# Designing a minibinder against a Sneathiella PaaI family thioesterase

The target is a PaaI family thioesterase from Sneathiella, and the sequence used may be a single domain of the protein. The site combines an arginine-bearing loop near its N-terminus, the end of a helix with the loop that follows, and its C-terminal tail.

Target sequence: MTQSPAMKPPPEGFVQSRTRGPFSTHNGPFYHKVEGEQFWHGLYITERHCNSRGRLHGGMMTTFADGLMATAVARANKVAAVTINLNCDICAAADIGDWLEGTARQTGLNDGFAFVEGEAWVGEKIIFSASGVFRLLEGKS

Starting binder, 65 residues: MKEDFTKEEKEKLRKQGEEVLIQKVGLTPEELKKMSLNQIANFVYNLDYKDSDIDPELLERYVNA

In silico complex, binder last:
């Protein structure tokens, strides 16, 4: 058991996502869980993720959605991708201390563009629904 | 030329690249076994790999060879 300063461990099966770029490191820590072809991301909402009212910032919701959907594309195609379009429909508020959890899936692929949808929740409450378009980064030979 | 890399260099790159993909993407061993070294290297190259535990000079040489 770690002696962290009163910090909650993630739910069972989640591990902290490491080896992230500076944006994700600054806005983390993010967590992930993988079971076969299924995956989830998670985040404990803290003050710095929130607006002045202590509600999860809409921009942080889109950040979380981008990570979910990019991961879905990378896992489905085994290549990296860049964001072309990102849509996030905010359904409910989330608060400091909540565990935000979500997942995503690729729904289509055409001419190197992946179409993706995802969602995130706190407990049984859906916080946002998202969709996006990603361009696959094909490798050099 | 990719043929100019030693067996040891290729093994190192594969091991390090697989670890990056596990940590950044969450790929399983089964998924990784199906991927060629070229697929792994290019995947990692197109991620933000410079914060990762991978030899960046070897990766860049391999991808650009």
């Amino acid at each position: 058991m770690t002696q962290s300063p009163a910090m909650k461990p993630p739910p069972e099966g989640f591990v902290q996502s490491r080896t992230r770029g500076p944006f994700s490191t600054h806005n983390g820590p993010f967590y992930h869980k993988v079971e076969g072809e299924q995956f989830w991301h998670g985040l404990y909402i803290t003050e710095r993720h929130c607006n002045s009212r202590g509600r999860l910032h809409g921009g942080m919701m889109t950040t979380f959605a981008d990570g979910l959907m990019a991961t879905a594309v990378a896992r489905a195609n085994k290549v990296a991708a860049v964001t072309i379009n990102l849509n996030c429909d905010i359904c409910a508020a989330a608060d400091i201390g909540d565990w935000l959890e979500g997942t995503a899936r690729q729904t289509g692929l055409n001419d190197g563009f992946a179409f993706v949808e995802g969602e995130a929740w706190v407990g049984e409450k859906i916080i946002f629904s998202a969709s996006g378009v990603f361009r696959l980064l094909e490798g050099k030979s | 030329m990719k043929e100019d890399f030693t067996k040891e260099e290729k093994e190192k790159l594969r091991k390090q690249g697989e670890e990056v993909l596990i940590q950044k993407v969450g790929l399983t061993p089964e998924e990784l076994k199906k991927m060629s070294l070229n697929q792994i290297a290019n995947f990692v190259y197109n991620l933000d790999y410079k914060d990762s535990d991978i030899d960046p000079e070897l990766l860049e040489r391999y991808v650009n060879a």

All structures and binding outcomes here are computed predictions, with no experiment behind them.

In the starting model, binder Val25, Gly26, Leu27 and Glu31 lie along target Ala74, Arg75 and Lys78. The binder's third helix sets Phe43 and Leu47 against the patch around target Ala80, and Asn42 and Asn46 against the tail. Each design makes one swap in the working design, meaning the best binder so far.

## The target's tail, the Ala80 patch and the periphery

With N64H, the binder is predicted to grip the target about the same. Asn64, in the binder's fourth helix, hydrogen bonds to target Lys140, whereas histidine only grazes that residue. The bond seems to contribute little, as is common for exposed polar contacts that compete with water. The starting binder remains the working design.

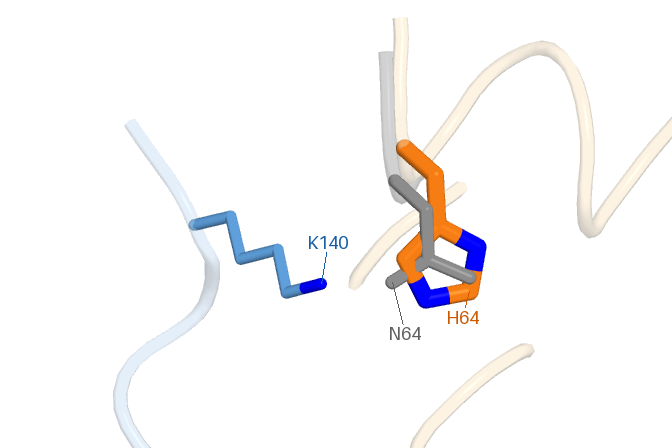
N64H beside target Lys140, with the old side chain in gray, the new one in orange and the target's residues in blue. Only one of the repeated predictions is pictured each time, with dashes for its possible hydrogen bonds; the discussion ignores those that don't recur across predictions.

Grafting S52F onto the working design leaves its predicted grip essentially unchanged. Ser52 sits in a binder loop without a lasting target contact, and phenylalanine only brushes target Arg18. A salt bridge appears between binder Glu19 and that arginine, but brings no net benefit, and the swap is not kept.

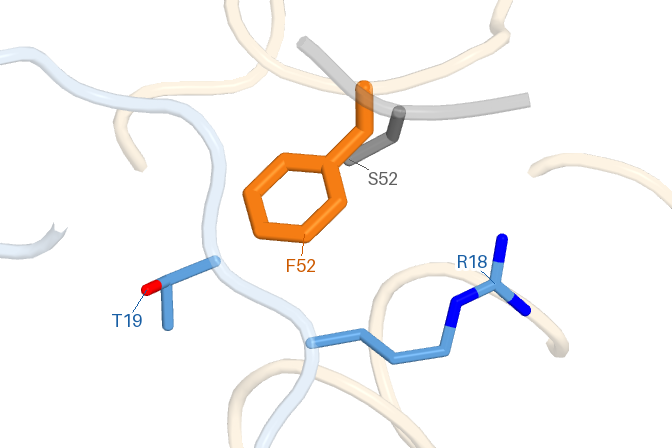
S52F shown with target Arg18 and Thr19.

The F43V variant is predicted to engage the target far less strongly than the working design. Binder Phe43 rests against target Ala74, Lys78, Val79 and Ala80, and with valine the binder can no longer be placed reliably. A short, branched side chain probably cannot span this largely nonpolar patch, so Phe43 stays.

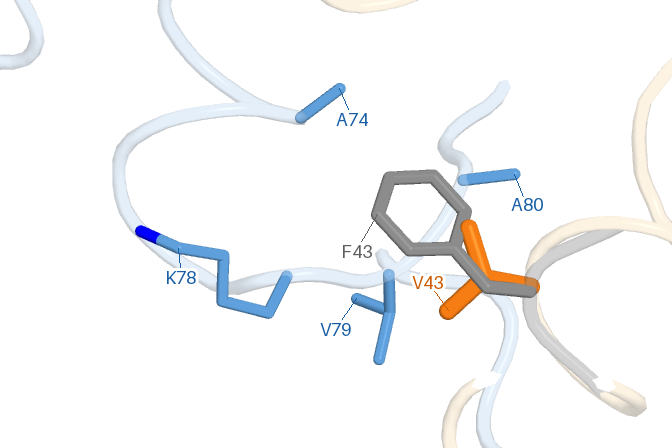
F43V laid onto the earlier design's pose, with target Ala74, Lys78, Val79 and Ala80.

Scoring N42K suggests unchanged binding to the target. Asn42, in the binder's third helix, lies against target Gly139 and hydrogen bonds to the backbone of Lys140. Lysine trades both for a glancing contact with target Glu138. Again a polar link to the tail looks dispensable, and the working design stays as it is.

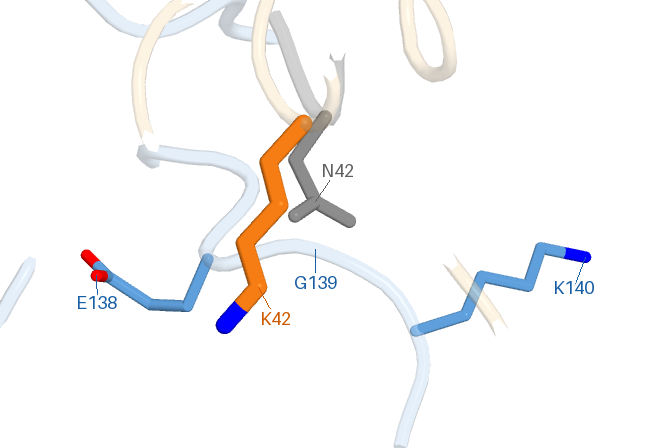
N42K next to target Glu138, Gly139 and Lys140.

## The binder's first helix

With Q23H, the modelled grip is about the same. Binder Gln23 skims target Arg18 and His32, while histidine settles against Thr19. The backbone of binder Val25 also gains a hydrogen bond to target Arg75. These added contacts do not amount to an advantage, and Gln23 is retained.

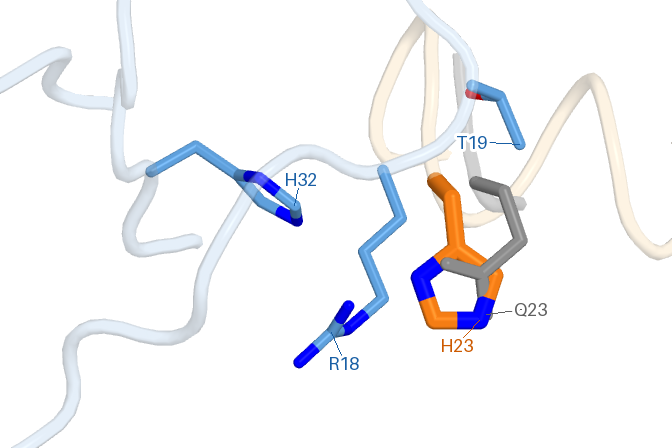
Q23H among target Arg18, Thr19 and His32.

Grafting Q16A onto the working design improves its predicted grip. Neither glutamine nor alanine at this first-helix position keeps contact with the target, so the effect appears indirect. Elsewhere, binder Val20 now meets target Thr19, the Val25 backbone bonds to target Arg75, and binder Asp48 forms a backbone-to-backbone hydrogen bond with target Gly21. Alanine favors helices and takes little room, which may help the binder settle against the target's N-terminal loop. Q16A is carried forward.

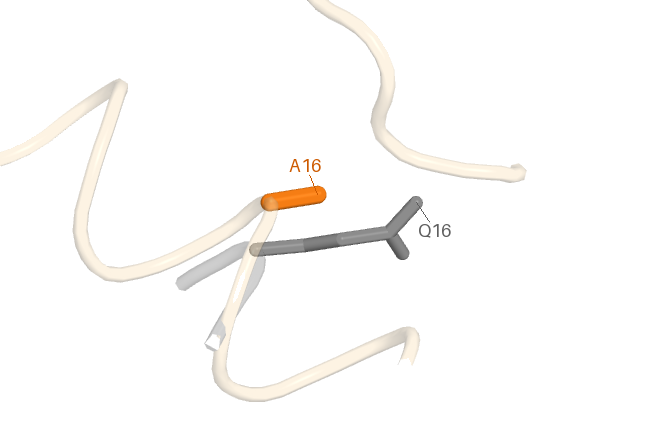
Q16A, with no target residue close enough to be drawn.

The K24E variant is predicted to engage the target more strongly than the working design. Lys24, in the binder's first helix, makes only faint contact with target Thr19, Arg20, Gly21 and Thr71. Glutamate lies against target Ser17 and Arg18, forming both a salt bridge with Arg18 and a hydrogen bond to its backbone.

Nearby, the backbone of binder Gln23 bonds to target His32. Binder Lys50 leaves target Gly21 and Pro22 to pair backbones with Thr19, while binder Val20 loses its Thr19 contact. Removing a positive charge from beside two target arginines plausibly relieves repulsion. The working design now carries Q16A/K24E.

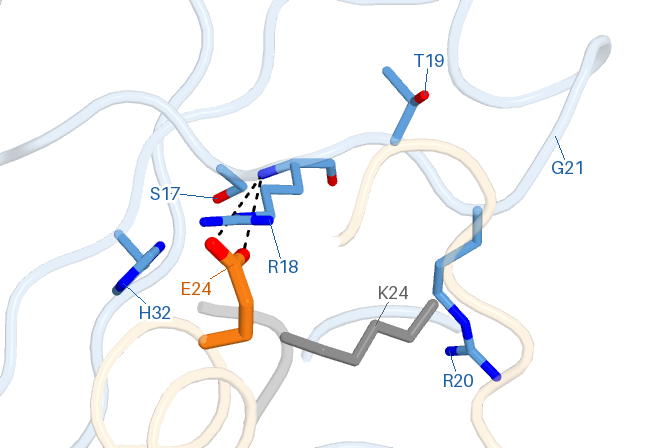
K24E with the target stretch from Ser17 to Gly21, along with His32.

## The Ala80 patch and the Arg18 loop

Scoring F43D suggests far poorer binding to the target. The ring's packing against target Ala74, Lys78, Val79 and Ala80 gives way to a model with no dependable binding arrangement. Aspartate is short and costly to remove from water, and the nearby lysine apparently cannot compensate. The swap is dropped.

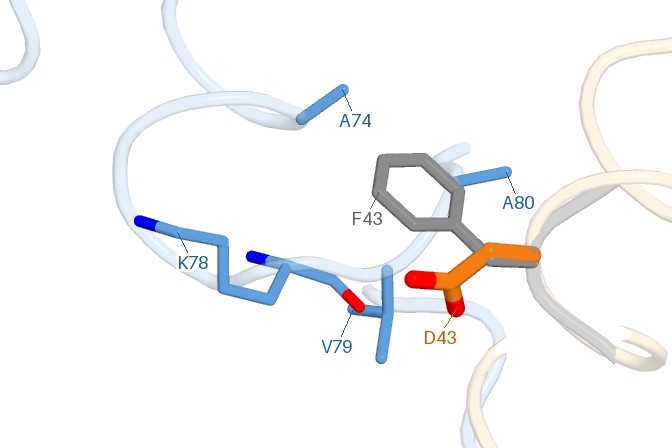
F43D superimposed on the earlier design's pose, beside target Ala74, Lys78, Val79 and Ala80.

With D51F, the binder is expected to grip the target worse. Asp51, in the loop after the binder's third helix, rests against target Arg18, whereas phenylalanine finds no consistent partner. A small acidic residue probably suits this positively charged surface better than a bulky nonpolar ring does. Asp51 is retained.

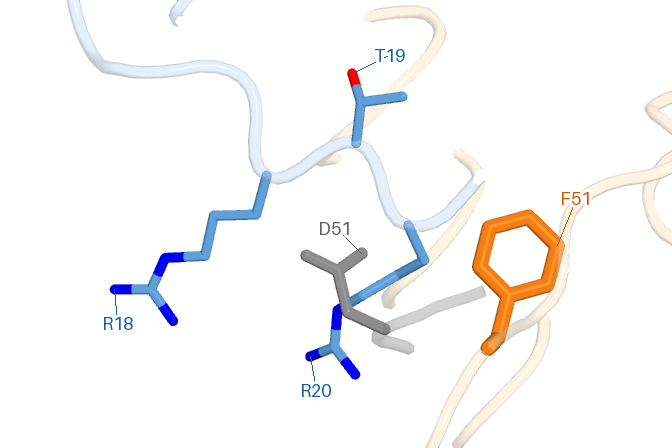
D51F near target Arg18, Thr19 and Arg20.

Grafting K50D onto the working design loosens its predicted grip. Lys50, in the same binder loop, shares a backbone-to-backbone hydrogen bond with target Thr19. Aspartate loses it and hardly reaches target Arg20. Although an acid might seem a natural match for the arginines, it may change the loop shape that aligns the two backbones. Lys50 stays.

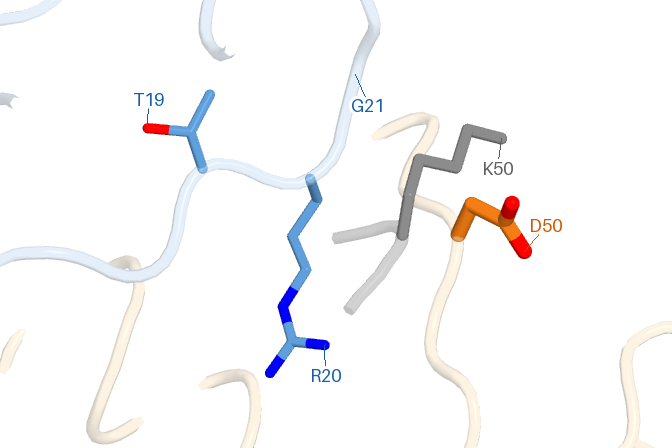
K50D alongside target Thr19, Arg20 and Gly21.

The F43W variant engages the target less strongly than the working design in the prediction. Tryptophan still covers target Ala74, Lys78, Val79 and Ala80, but binder Leu47 loses its contact with Ala80 and binder Asn46 gains one. The larger ring seems to fit only by disturbing how the third helix sits, and it is not adopted.

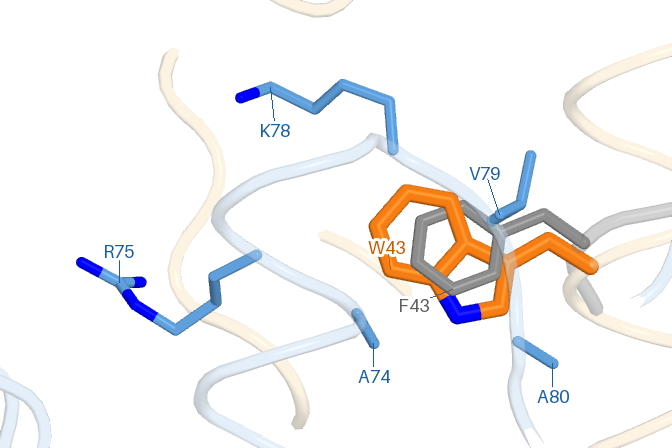
F43W against target Ala74, Lys78, Val79 and Ala80.

Scoring F43Y suggests much poorer binding. Tyrosine adds only a hydroxyl to the ring that covers the Ala80 patch, yet the binder's placement becomes uncertain. The hydroxyl may lack room or a hydrogen-bond partner. Taken with valine, aspartate and tryptophan, this points to a patch that is selective for both size and nonpolar character. The working design keeps Phe43.

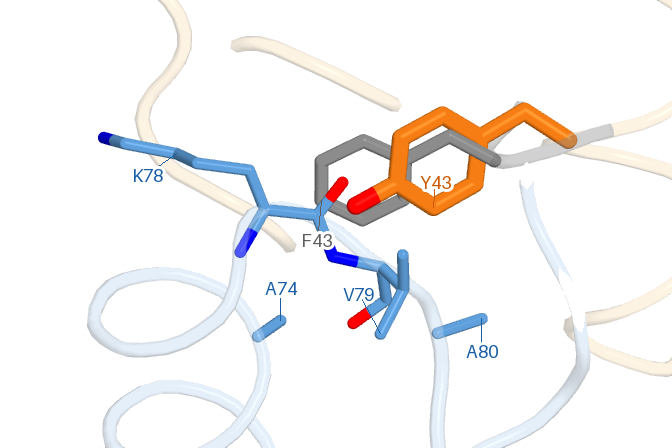
F43Y laid onto the earlier design's pose, with target Ala74, Lys78, Val79 and Ala80.

## The turn out of the binder's first helix

With E24I, the binder is predicted to hold the target about as well. Isoleucine gives up glutamate's salt bridge and hydrogen bond with target Arg18 and leans on Thr19 and Arg20. Binder Gln23 now bonds to the Arg18 backbone instead of target His32, binder Lys50 regains target Gly21 and Pro22, and binder Met35 loses target Lys78.

Since an uncharged residue does about as well, the gain from K24E may owe more to removing lysine than to the salt bridge, or new packing may make up for the lost bonds. Glu24 remains in the working design.

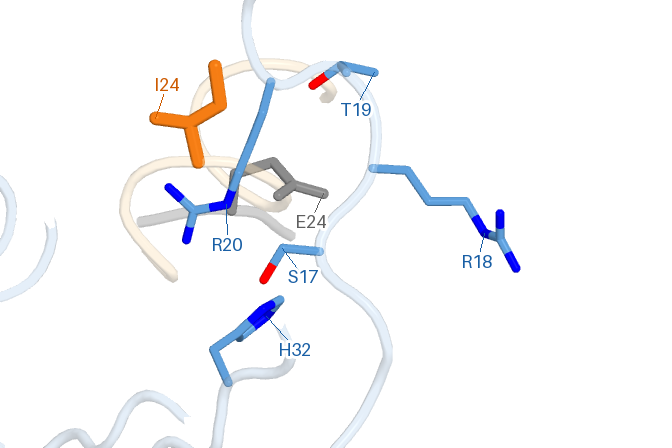
E24I with target Ser17, Arg18, Thr19, Arg20 and His32.

Grafting G26S onto the working design weakens its modelled grip. In the loop just after the binder's first helix, both glycine and serine hydrogen bond through their backbone to target Arg75. The losses lie nearby: binder Gln23 no longer bonds to target His32, and binder Glu24 loses Ser17 and its bond to the Arg18 backbone while picking up Arg20. Glycine may permit a turn geometry that positions these neighbors, and it is kept.

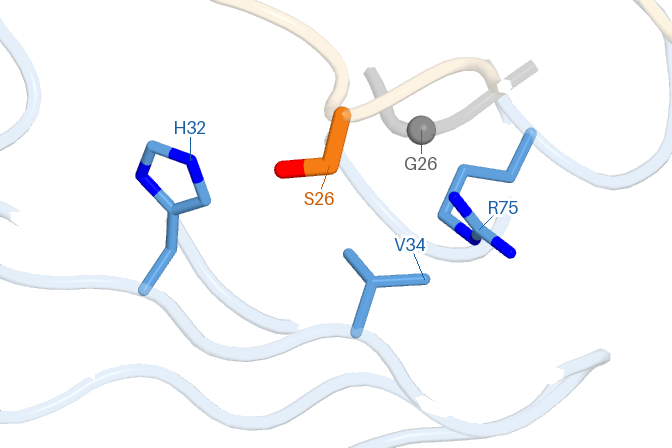
G26S near target His32, Val34 and Arg75.

## The loop after the binder's third helix

The Y49A variant is computed to engage the target less strongly than the working design. Binder Tyr49 lies across target Arg18, Thr19 and Arg20, while alanine makes no sustained contact. Binder Glu24 picks up Arg20, apparently without making up the difference. The broad ring likely supplies a packing surface that a methyl group cannot, so Tyr49 stays.

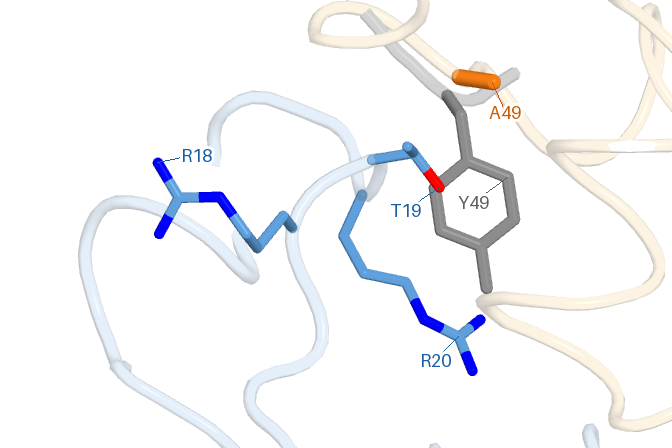
Y49A beside target Arg18, Thr19 and Arg20.

Scoring S52T suggests better binding to the target. Serine and threonine at this binder loop position both just graze target Arg18, so the contacts do not explain the gain. Threonine's branched side chain might steady the loop in a way that neither serine nor the phenylalanine tried earlier does, but that is conjecture. S52T is carried forward.

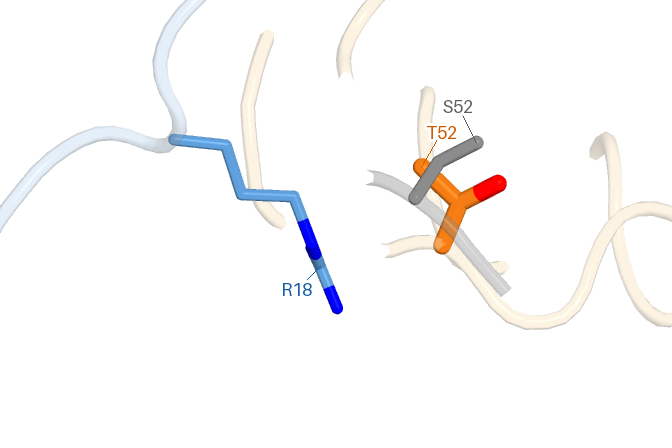
S52T shown with target Arg18.

## The whole interface

The best design overall carries Q16A/K24E/S52T. It is predicted to bind far better than the starting binder, and its interface is modelled with confidence.

Final binder: MKEDFTKEEKEKLRKAGEEVLIQEVGLTPEELKKMSLNQIANFVYNLDYKDTDIDPELLERYVNA

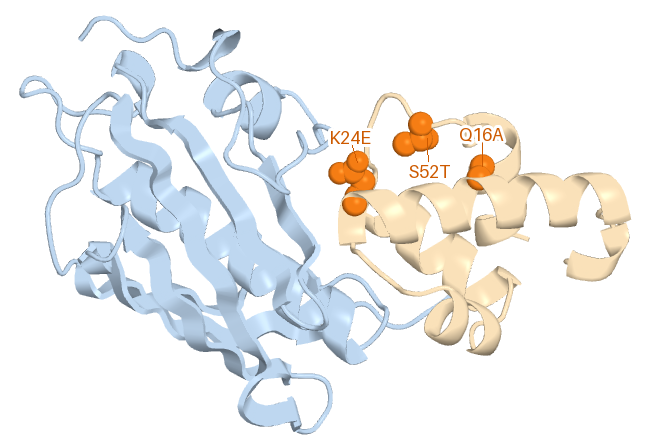
The whole final complex, with the target in pale blue, the binder in pale orange and the side chains that differ from the start as orange spheres.

The predictions favor a binder that pairs a closely fitted nonpolar anchor with a hold on the target's Arg18 loop. The anchor is phenylalanine at binder position 43, against target Ala74, Lys78, Val79 and Ala80. Along target Arg18 to Arg20, they favor the ring of binder Tyr49, Lys50 with its backbone pairing, and the small acidic Asp51. Binder position 24 accepts either glutamate or isoleucine. Alanine at 16, glycine at 26 and threonine at 52 are also preferred, probably for their effect on the binder's shape, while the individual hydrogen bonds from Asn42 and Asn64 to the target's tail appear less important.

For predicted binding, the main swaps to avoid are valine, aspartate and tyrosine at binder position 43, with tryptophan a lesser setback. The models also disfavor lysine at 24, serine at 26, alanine at 49 and phenylalanine at 51. Aspartate at 50 fares poorly too, so placing negative charge near the target's arginines is not enough on its own.